How does a small helical protein grip a surface where aromatic rings sit among charged side chains and exposed loop backbone? The rings invite nonpolar packing, while any polar group taken out of water needs a new partner. This is the puzzle set by our target, a DUF2268 domain-containing protein from Pseudomonadota.

Target sequence: MSYMKLHILNAQDKLTAQSEWLNNCLTETYTKASILMNLPSLDIIVKAGTQVIPEKGHLGYSPEPGIVYITVDPENPSFCSNPNNSLERMLAHELHHAARWAGPGYGFSLGEAIVSEGLAGHFTLELFGGEPEPWECLDEVEVQSHILLTRKDWDCTDYDHNAWFYGTSNLPRWLGYTLGFNLVTRFLLANPHLRASTLTNVNAEAFKTLFRTEEP

Starting minibinder, 68 residues: DDARRRRQYALHFLWEVLRGFFAQSDATGDDDDEDARASAAAAIREHYDANRGTLTEDDLEFTLSILN

Predicted structure:
């Protein structure tokens, strides 16, 4: 039986005003996710700090399986208002990765990274609804112009991650995130009884055939 | 194998910081937001310091250079 334990580091009283809300929203998010997919046990550690993404007011990381650190900035307006469930979306994204780590993992190939990120992105919408994130909305013409390269490099384990996801070279920024989101969208449309939460163990190879490179 | 997985797990965090930074940059149209860059850089350095032995100095330097 898996569990989540939340540790709010509050010795300096920097999070006293937010601690009840943090406990409720993070615990509810884990609970919702655990009903939908087989999650590993997690220790979630929350601390106050200024090392956050300024737009969001928080930053999460997982130094090893089963541990998630979350830094929040209680002085950051975006953290305080938490627009569009920003904190919960970040946790949901990480929870899907955590579930995949119990199976095939994030993966080492380009295709595995694309699918892992696409599934995590879909899971946030499964839980919270709303719109895809900005990195899931790269223009379709840009995506289509790179499909042949994506298919060619699908199994490459030494691909340039920063080029494919952040556009540090000859590739458009967000390409990998949008490709993954679109491939998972297409997969779910073809399999309407499935959800991102039911695909925690699916191999990336299952998505490779969904490219539309063979149109006349 | 275990070491390769732990390293990829640690790199995933750096990727999340970059995702957040560039998402904010695109939304505001402000590629020169020095406060956002400094905050992202601080998060990257803190994570590197916490994961010495798994992350390398090249990981740190390359990730920080992407913010420029």
């Amino acid at each position: 039986m898996s569990y989540m334990k939340l540790h709010i580091l509050n010795a300096q009283d920097k999070l006293t005003a937010q601690s009840e809300w943090l406990n409720n929203c993070l615990t509810e998010t884990y609970t919702k996710a655990s009903i939908l997919m087989n999650l590993p046990s997690l220790d979630i550690i929350v601390k106050a700090g200024t090392q956050v993404i300024p737009e969001k007011g928080h930053l999460g990381y997982s130094p090893e399986p089963g541990i998630v650190y979350i830094t929040v900035d209680p002085e950051n307006p975006s953290f305080c208002s938490n627009p569009n469930n920003s904190l919960e979306r970040m946790l949901a994204h990480e929870l899907h990765h955590a579930a995949r780590w119990a199976g095939p993992g994030y993966g080492f190939s380009l295709g595995e990274a694309i699918v892992s990120e696409g599934l995590a992105g879909h899971f946030t919408l499964e839980l919270f609804g709303g719109e895809p994130e900005p990195w899931e909305c790269l223009d379709e013409v840009e995506v289509q112009s790179h499909i042949l390269l994506t298919r060619k490099d699908w199994d490459c384990t030494d691909y340039d991650h920063n080029a494919w996801f952040y556009g540090t070279s000859n590739l458009p920024r967000w390409l990998g995130y949008t490709l993954g989101f679109n491939l998972v969208t297409r997969f779910l449309l073809a399999n309407p009884h499935l959800r991102a939460s039911t695909l925690t163990n699916v191999n990336a190879e299952a998505f490779k055939t969904l490219f539309r490179t063979e149109e006349p | 194998d275990d070491a390769r997985r732990r390293r990829q797990y640690a790199l995933h965090f750096l990727w999340e910081v970059l995702r957040g930074f560039f998402a904010q940059s695109d939304a505001t149209g402000d590629d020169d937001d020095e406060d956002a860059r400094a905050s992202a850089a601080a998060a990257i350095r803190e994570h590197y310091d916490a994961n010495r032995g798994t992350l390398t100095e090249d990981d740190l330097e390359f990730t920080l250079s992407i913010l420029n």

All structures and changes in binding here come from computer prediction, with nothing measured at the bench. The binder's first helix makes most of the contacts, with additions from helices 2 and 3. Every mutation is in the binder, and each mutant is compared with the parent sequence, meaning the best design so far.

Problem: What happens when Arg5 to Met and Gln8 to Arg are combined early in helix 1?

Solution: The pair is predicted to destabilize the complex. In the parent sequence, Arg5 rests on target Trp101, while Gln8 lies against target Tyr106 and Phe108 and hydrogen-bonds to the Gly107 backbone. A longer arginine may miss that bond, but the mutant cannot be placed reliably.

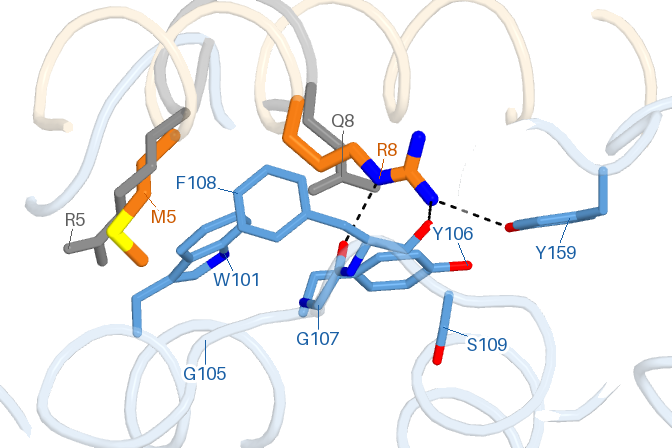
Arg5 to Met and Gln8 to Arg, with old side chains gray, new ones orange, and target residues, including Trp101, Tyr106 and Phe108, blue. Dashes in these pictures mark polar contacts in a single prediction; only those that persist from model to model count as bonds in the text.

Problem: How does Gln8 to Arg fare alongside Trp15 to Arg?

Solution: Strong destabilization is predicted. Trp15, midway along helix 1, nestles among target Tyr106, His161 and Tyr166. A flexible, charged chain is probably a poor substitute for its broad ring, although the two mutations cannot be judged separately.

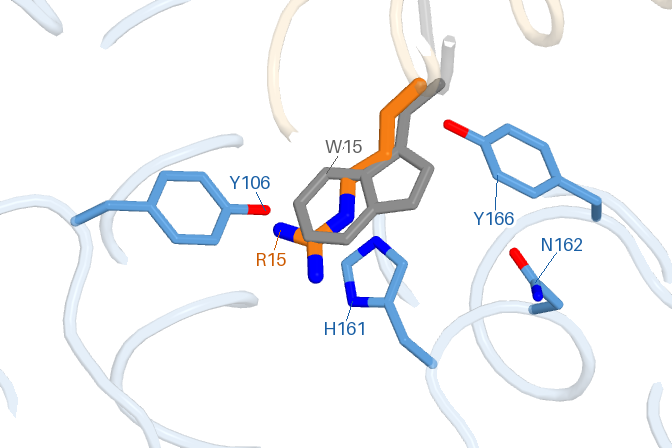
Trp15 to Arg beside target Tyr106, His161 and Tyr166.

Problem: What does Asp26 to Leu do, late in helix 1?

Solution: It is predicted to destabilize the complex. Asp26 forms a salt bridge with target Arg173 and a hydrogen bond with target Trp174. Leucine's side chain can make neither, which likely explains the cost.

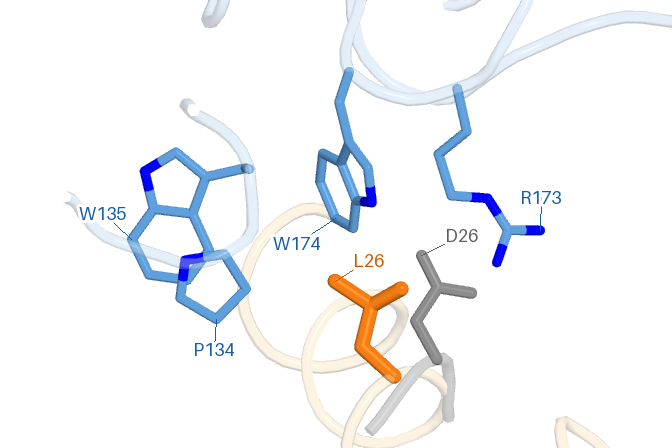
Asp26 to Leu near target Arg173 and Trp174.

Problem: Over on helix 2, what comes of Ala36 to Tyr?

Solution: Predicted stability is about unchanged, and the parent sequence stays. Tyrosine keeps alanine's contact with target Pro54 and also reaches Val52. Meanwhile, binder His12 loses its hydrogen bond to target His97, and binder Phe13 leaves target Leu59 and Gly60. The gains and losses may cancel.

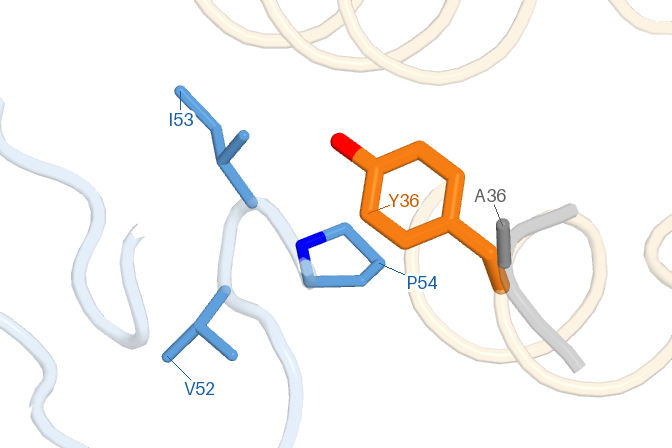
Ala36 to Tyr with target Val52, Ile53 and Pro54.

Problem: What follows from Gln8 to His plus Tyr9 to Trp?

Solution: Together they are predicted to destabilize the complex. Tyr9 fits against target Ser62, Glu64, Pro65 and Trp101. A larger ring might crowd that spot, and histidine may not reproduce Gln8's bond to the target backbone, but the mutant's position is too uncertain to tell.

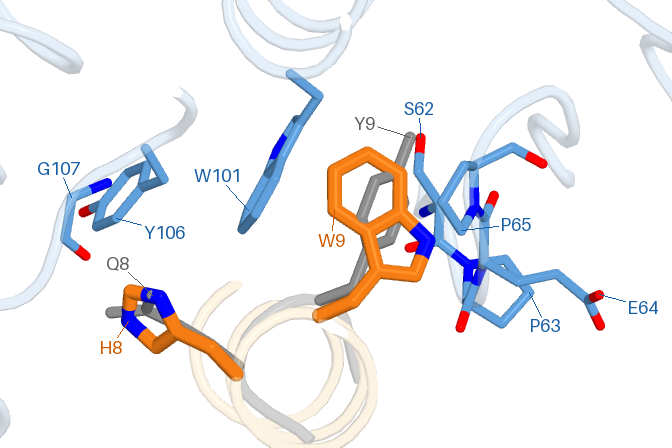
Gln8 to His and Tyr9 to Trp among target Glu64, Pro65, Trp101 and Gly107.

Problem: How about Arg19 to Pro, Ala23 to Leu and His47 to Phe?

Solution: This mutant is predicted to destabilize the complex. Arg19 and Ala23 both touch target Trp135 and Trp174, while His47 on helix 2 meets target Tyr61. Proline lacks the backbone hydrogen that a helix uses for bonding, making it a plausible culprit, though its effect is not isolated.

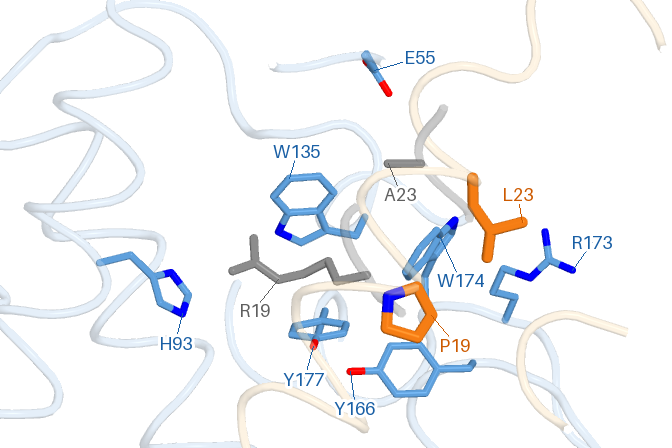
Arg19 to Pro and Ala23 to Leu, overlaid on the parent's pose, near target His93, Trp135 and Trp174.

Problem: What is the effect of Phe22 to Val with Asp26 to Phe?

Solution: The prediction is a destabilized complex. Phe22 sits against target Tyr166, Arg173 and Trp174. Valine has less reach, and a new ring one turn along cannot supply the aspartate's salt bridge, so both mutations may contribute.

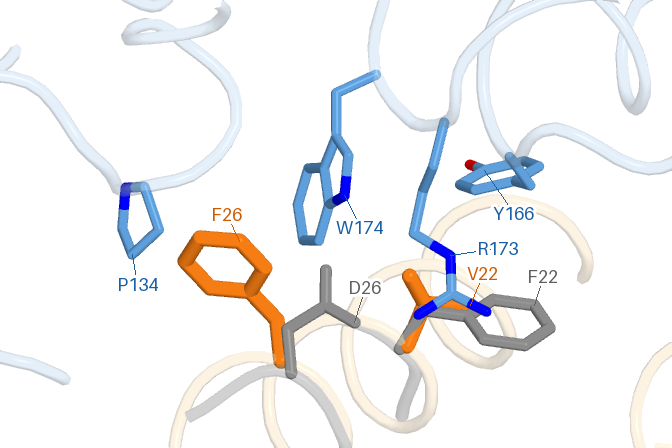
Phe22 to Val and Asp26 to Phe beside target Tyr166, Arg173 and Trp174.

Problem: Where do Tyr9 to Val, Phe13 to Glu and Gly20 to Ile lead?

Solution: They are predicted to destabilize the complex greatly. Two rings disappear, including that of Phe13, which covers the target strand at Leu59, Gly60 and Tyr61, probably an awkward place for a charge. Isoleucine also adds bulk where Gly20 only grazes target Ile53. No dependable structure emerges to distinguish these explanations.

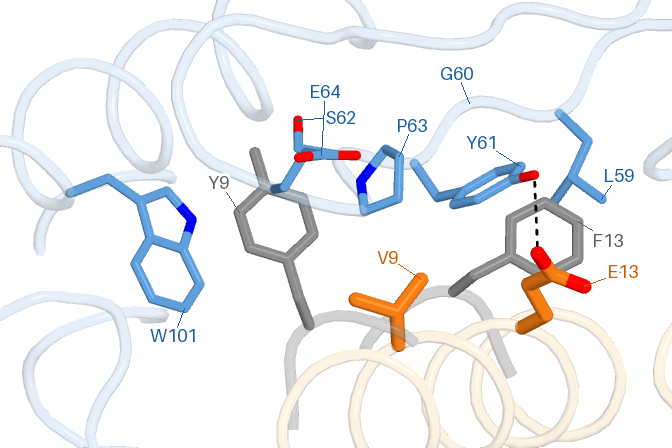
Tyr9 to Val and Phe13 to Glu with target Leu59, Tyr61 and Trp101.

Problem: What if Gly20 to Ile comes with His12 to Val and Trp15 to Gln?

Solution: The trio is predicted to destabilize the complex. Valine cannot make His12's hydrogen bond to target His97, and glutamine offers the target's rings less surface than Trp15. Either loss could matter, as could the added bulk at position 20.

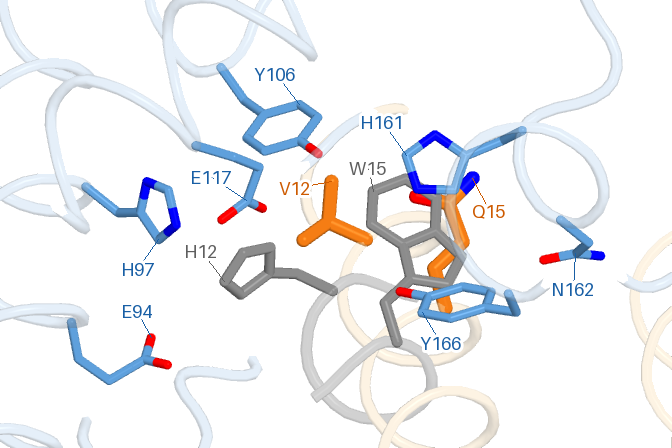
His12 to Val and Trp15 to Gln near target His97, Tyr106 and Tyr166.

Problem: How do Phe22 to Thr and Ile66 to Leu compare with the parent sequence?

Solution: They are predicted to destabilize the complex. Ile66 on helix 3 touches target Asn162 and Thr168, and leucine is a conservative replacement. Suspicion falls more on trading Phe22's ring for a small polar group, though that remains an inference.

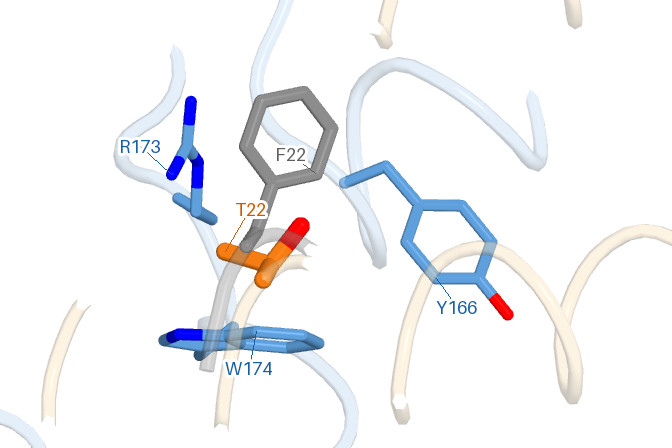
Phe22 to Thr facing target Tyr166, Arg173 and Trp174.

Problem: What results from Trp15 to Arg, Gln24 to Glu and Ser39 to Ala?

Solution: Destabilization is predicted. Besides losing the tryptophan, the mutant puts a negative charge where Gln24 meets target Glu55. It also removes the hydroxyl of Ser39, a residue that hydrogen-bonds to the target backbone at Thr50 and Val52. Any of these could be responsible.

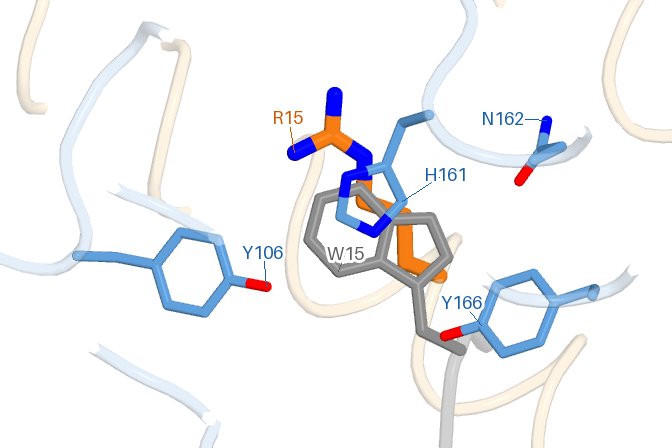
Trp15 to Arg amid target Tyr106, His161, Asn162 and Tyr166.

Problem: What does Arg19 to Met do alone?

Solution: It is predicted to destabilize the complex. Arg19 lies among target His93, Trp135, Trp174 and Tyr177. Methionine is also long and suits a helix, so the missing ingredient may be arginine's flat, positive tip, which pairs well with aromatic rings.

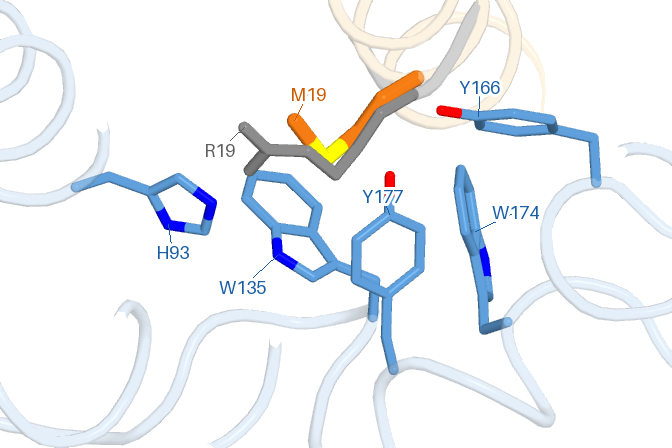
Arg19 to Met among target His93, Trp135, Trp174 and Tyr177.

Problem: What difference does one hydroxyl make, in Phe13 to Tyr?

Solution: It is predicted to stabilize the complex greatly, and this mutant becomes the parent sequence. The ring keeps target Leu59 and Tyr61 but leaves Gly60, and binder Gln8 gains contact with target Trp101. Binder His12 and Glu16 lose hydrogen bonds to target His97 and His93 respectively, and binder Ala36 parts from target Pro54. These contacts do not explain so large a gain.

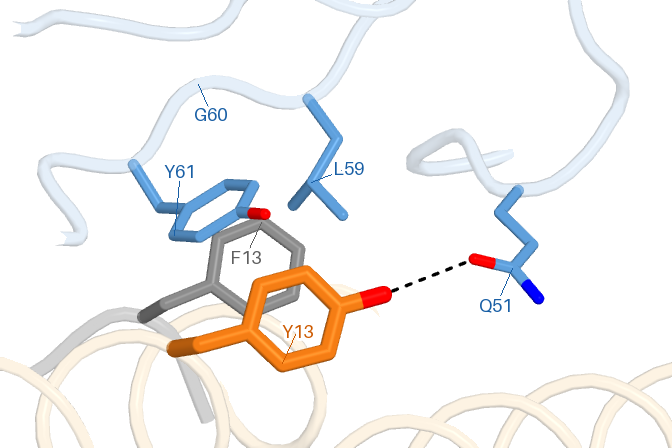
Phe13 to Tyr against target Leu59, Gly60 and Tyr61.

Problem: What happens with the reversal, Tyr13 to Phe, joined by Phe62 to Thr and Ile66 to Ala?

Solution: The combination is predicted to stabilize the complex, and all three mutations carry forward. Phe13 holds the same partners as the tyrosine, while binder His12 loses contact with target Tyr106. Positions 62 and 66 on helix 3 only brush the target around Asn162, before and after. Trimming them may help helix 1 settle, but the contacts offer no clear cause. The hydroxyl appears dispensable in this setting.

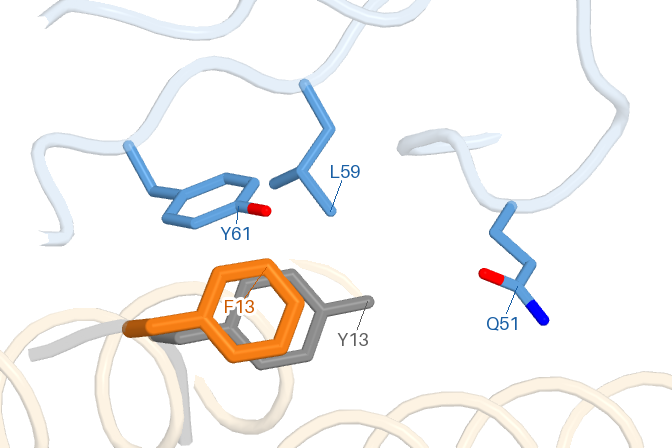
Tyr13 to Phe beside target Gln51, Leu59 and Tyr61.

Problem: How does this parent sequence respond to His12 to Trp and Trp15 to Arg?

Solution: The pair is predicted to destabilize the complex severely. Trp12 keeps target His97 and adds Glu94 and Tyr106. Arg15 touches and hydrogen-bonds to target His161, and its backbone still bonds to target Tyr166, but the packing against Tyr106 and Tyr166 is gone. New contacts here and elsewhere seem unable to compensate, though Trp12 could also be costly itself.

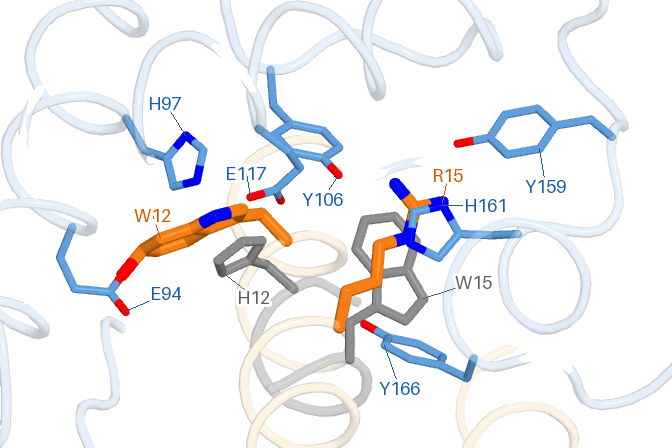
His12 to Trp and Trp15 to Arg with target His97, Tyr106, His161 and Tyr166.

Problem: What about Arg4 to Ala together with Glu16 to Phe?

Solution: This mutant is predicted to stabilize the complex and takes over as the parent sequence. Glu16 sits near the like charge of target Glu94, whereas Phe16 lies against target Gln51, Leu59 and Tyr61. Ala4 retains contact with target Phe108. Exchanging repulsion for packing is the likeliest explanation, although neither mutation is tested alone.

The binder also shifts. Its His12 gains target Pro63, Trp101 and Tyr106, while its Arg5, Tyr9 and Arg19 release target Trp101, Ser62 and Trp135 respectively.

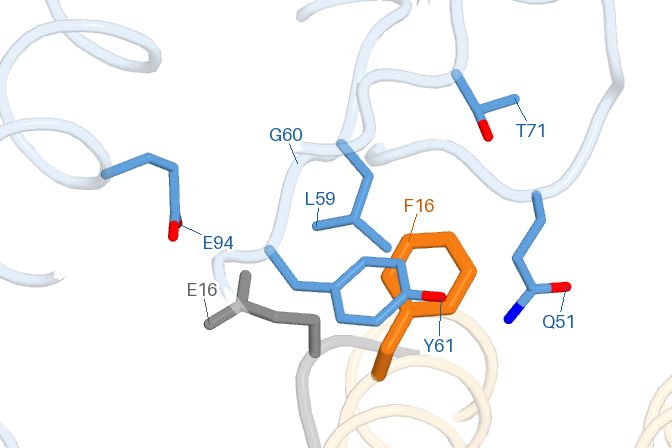
Glu16 to Phe near target Gln51, Leu59, Tyr61 and Glu94.

Problem: What do His12 to Trp, Gln24 to Ala and Ala27 to Asp bring?

Solution: They are predicted to destabilize the complex sharply. Tryptophan may be too large for His12's niche, and alanine cannot replace Gln24's hydrogen bonds to the target backbone at Thr50 and Val52. Aspartate introduces a charge where Ala27 meets target Pro54. Without a trustworthy structure, these remain possibilities.

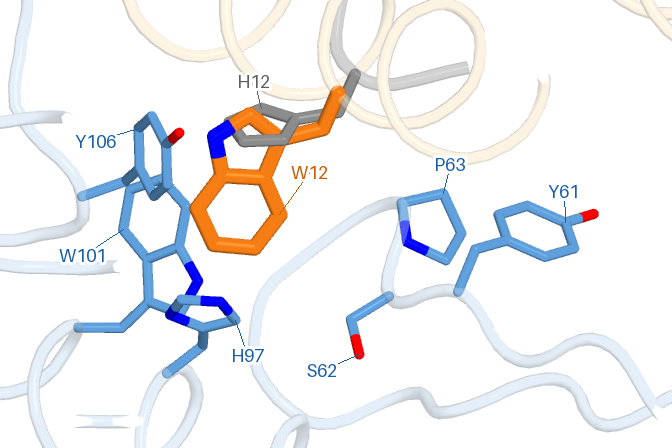
His12 to Trp among target Pro63, Trp101 and Tyr106.

The best design overall carries Arg4 to Ala, Glu16 to Phe, Phe62 to Thr and Ile66 to Ala, and is predicted to form a far more stable complex than the starting binder.

Its sequence: DDAARRRQYALHFLWFVLRGFFAQSDATGDDDDEDARASAAAAIREHYDANRGTLTEDDLETTLSALN

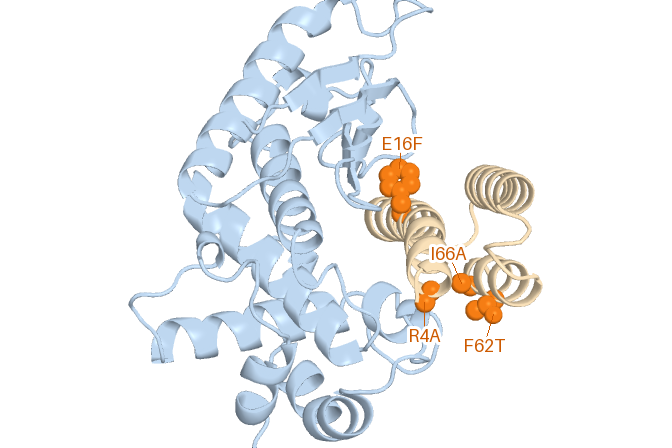
The whole final complex, with the target pale blue, the binder pale orange and side chains that differ from the start as orange spheres.

What does this target want? The predictions favor one helix presenting a run of rings. Binder Tyr9 and His12 meet target Trp101, binder Phe13 and Phe16 cover target Tyr61, and binder Trp15 and Phe22 flank target Tyr166. Position 13 accepts tyrosine too, at least in the starting background.

Polar side chains are favored where they have partners. Binder Arg19 lies against target Trp174 and hydrogen-bonds to Tyr166 and the Gly60 backbone, binder Gln24 bonds to the target's loop backbone, and binder Asp26 pairs with target Arg173. Single mutations support Arg19 and Asp26, while most other preferences rest on combinations. Binder positions 4, 62 and 66 can be small.

The predictions argue against acids at binder positions 13 and 16, tryptophan at 12, proline within helix 1, nonpolar replacements at 19 or 26, and giving up the rings at 15 and 22.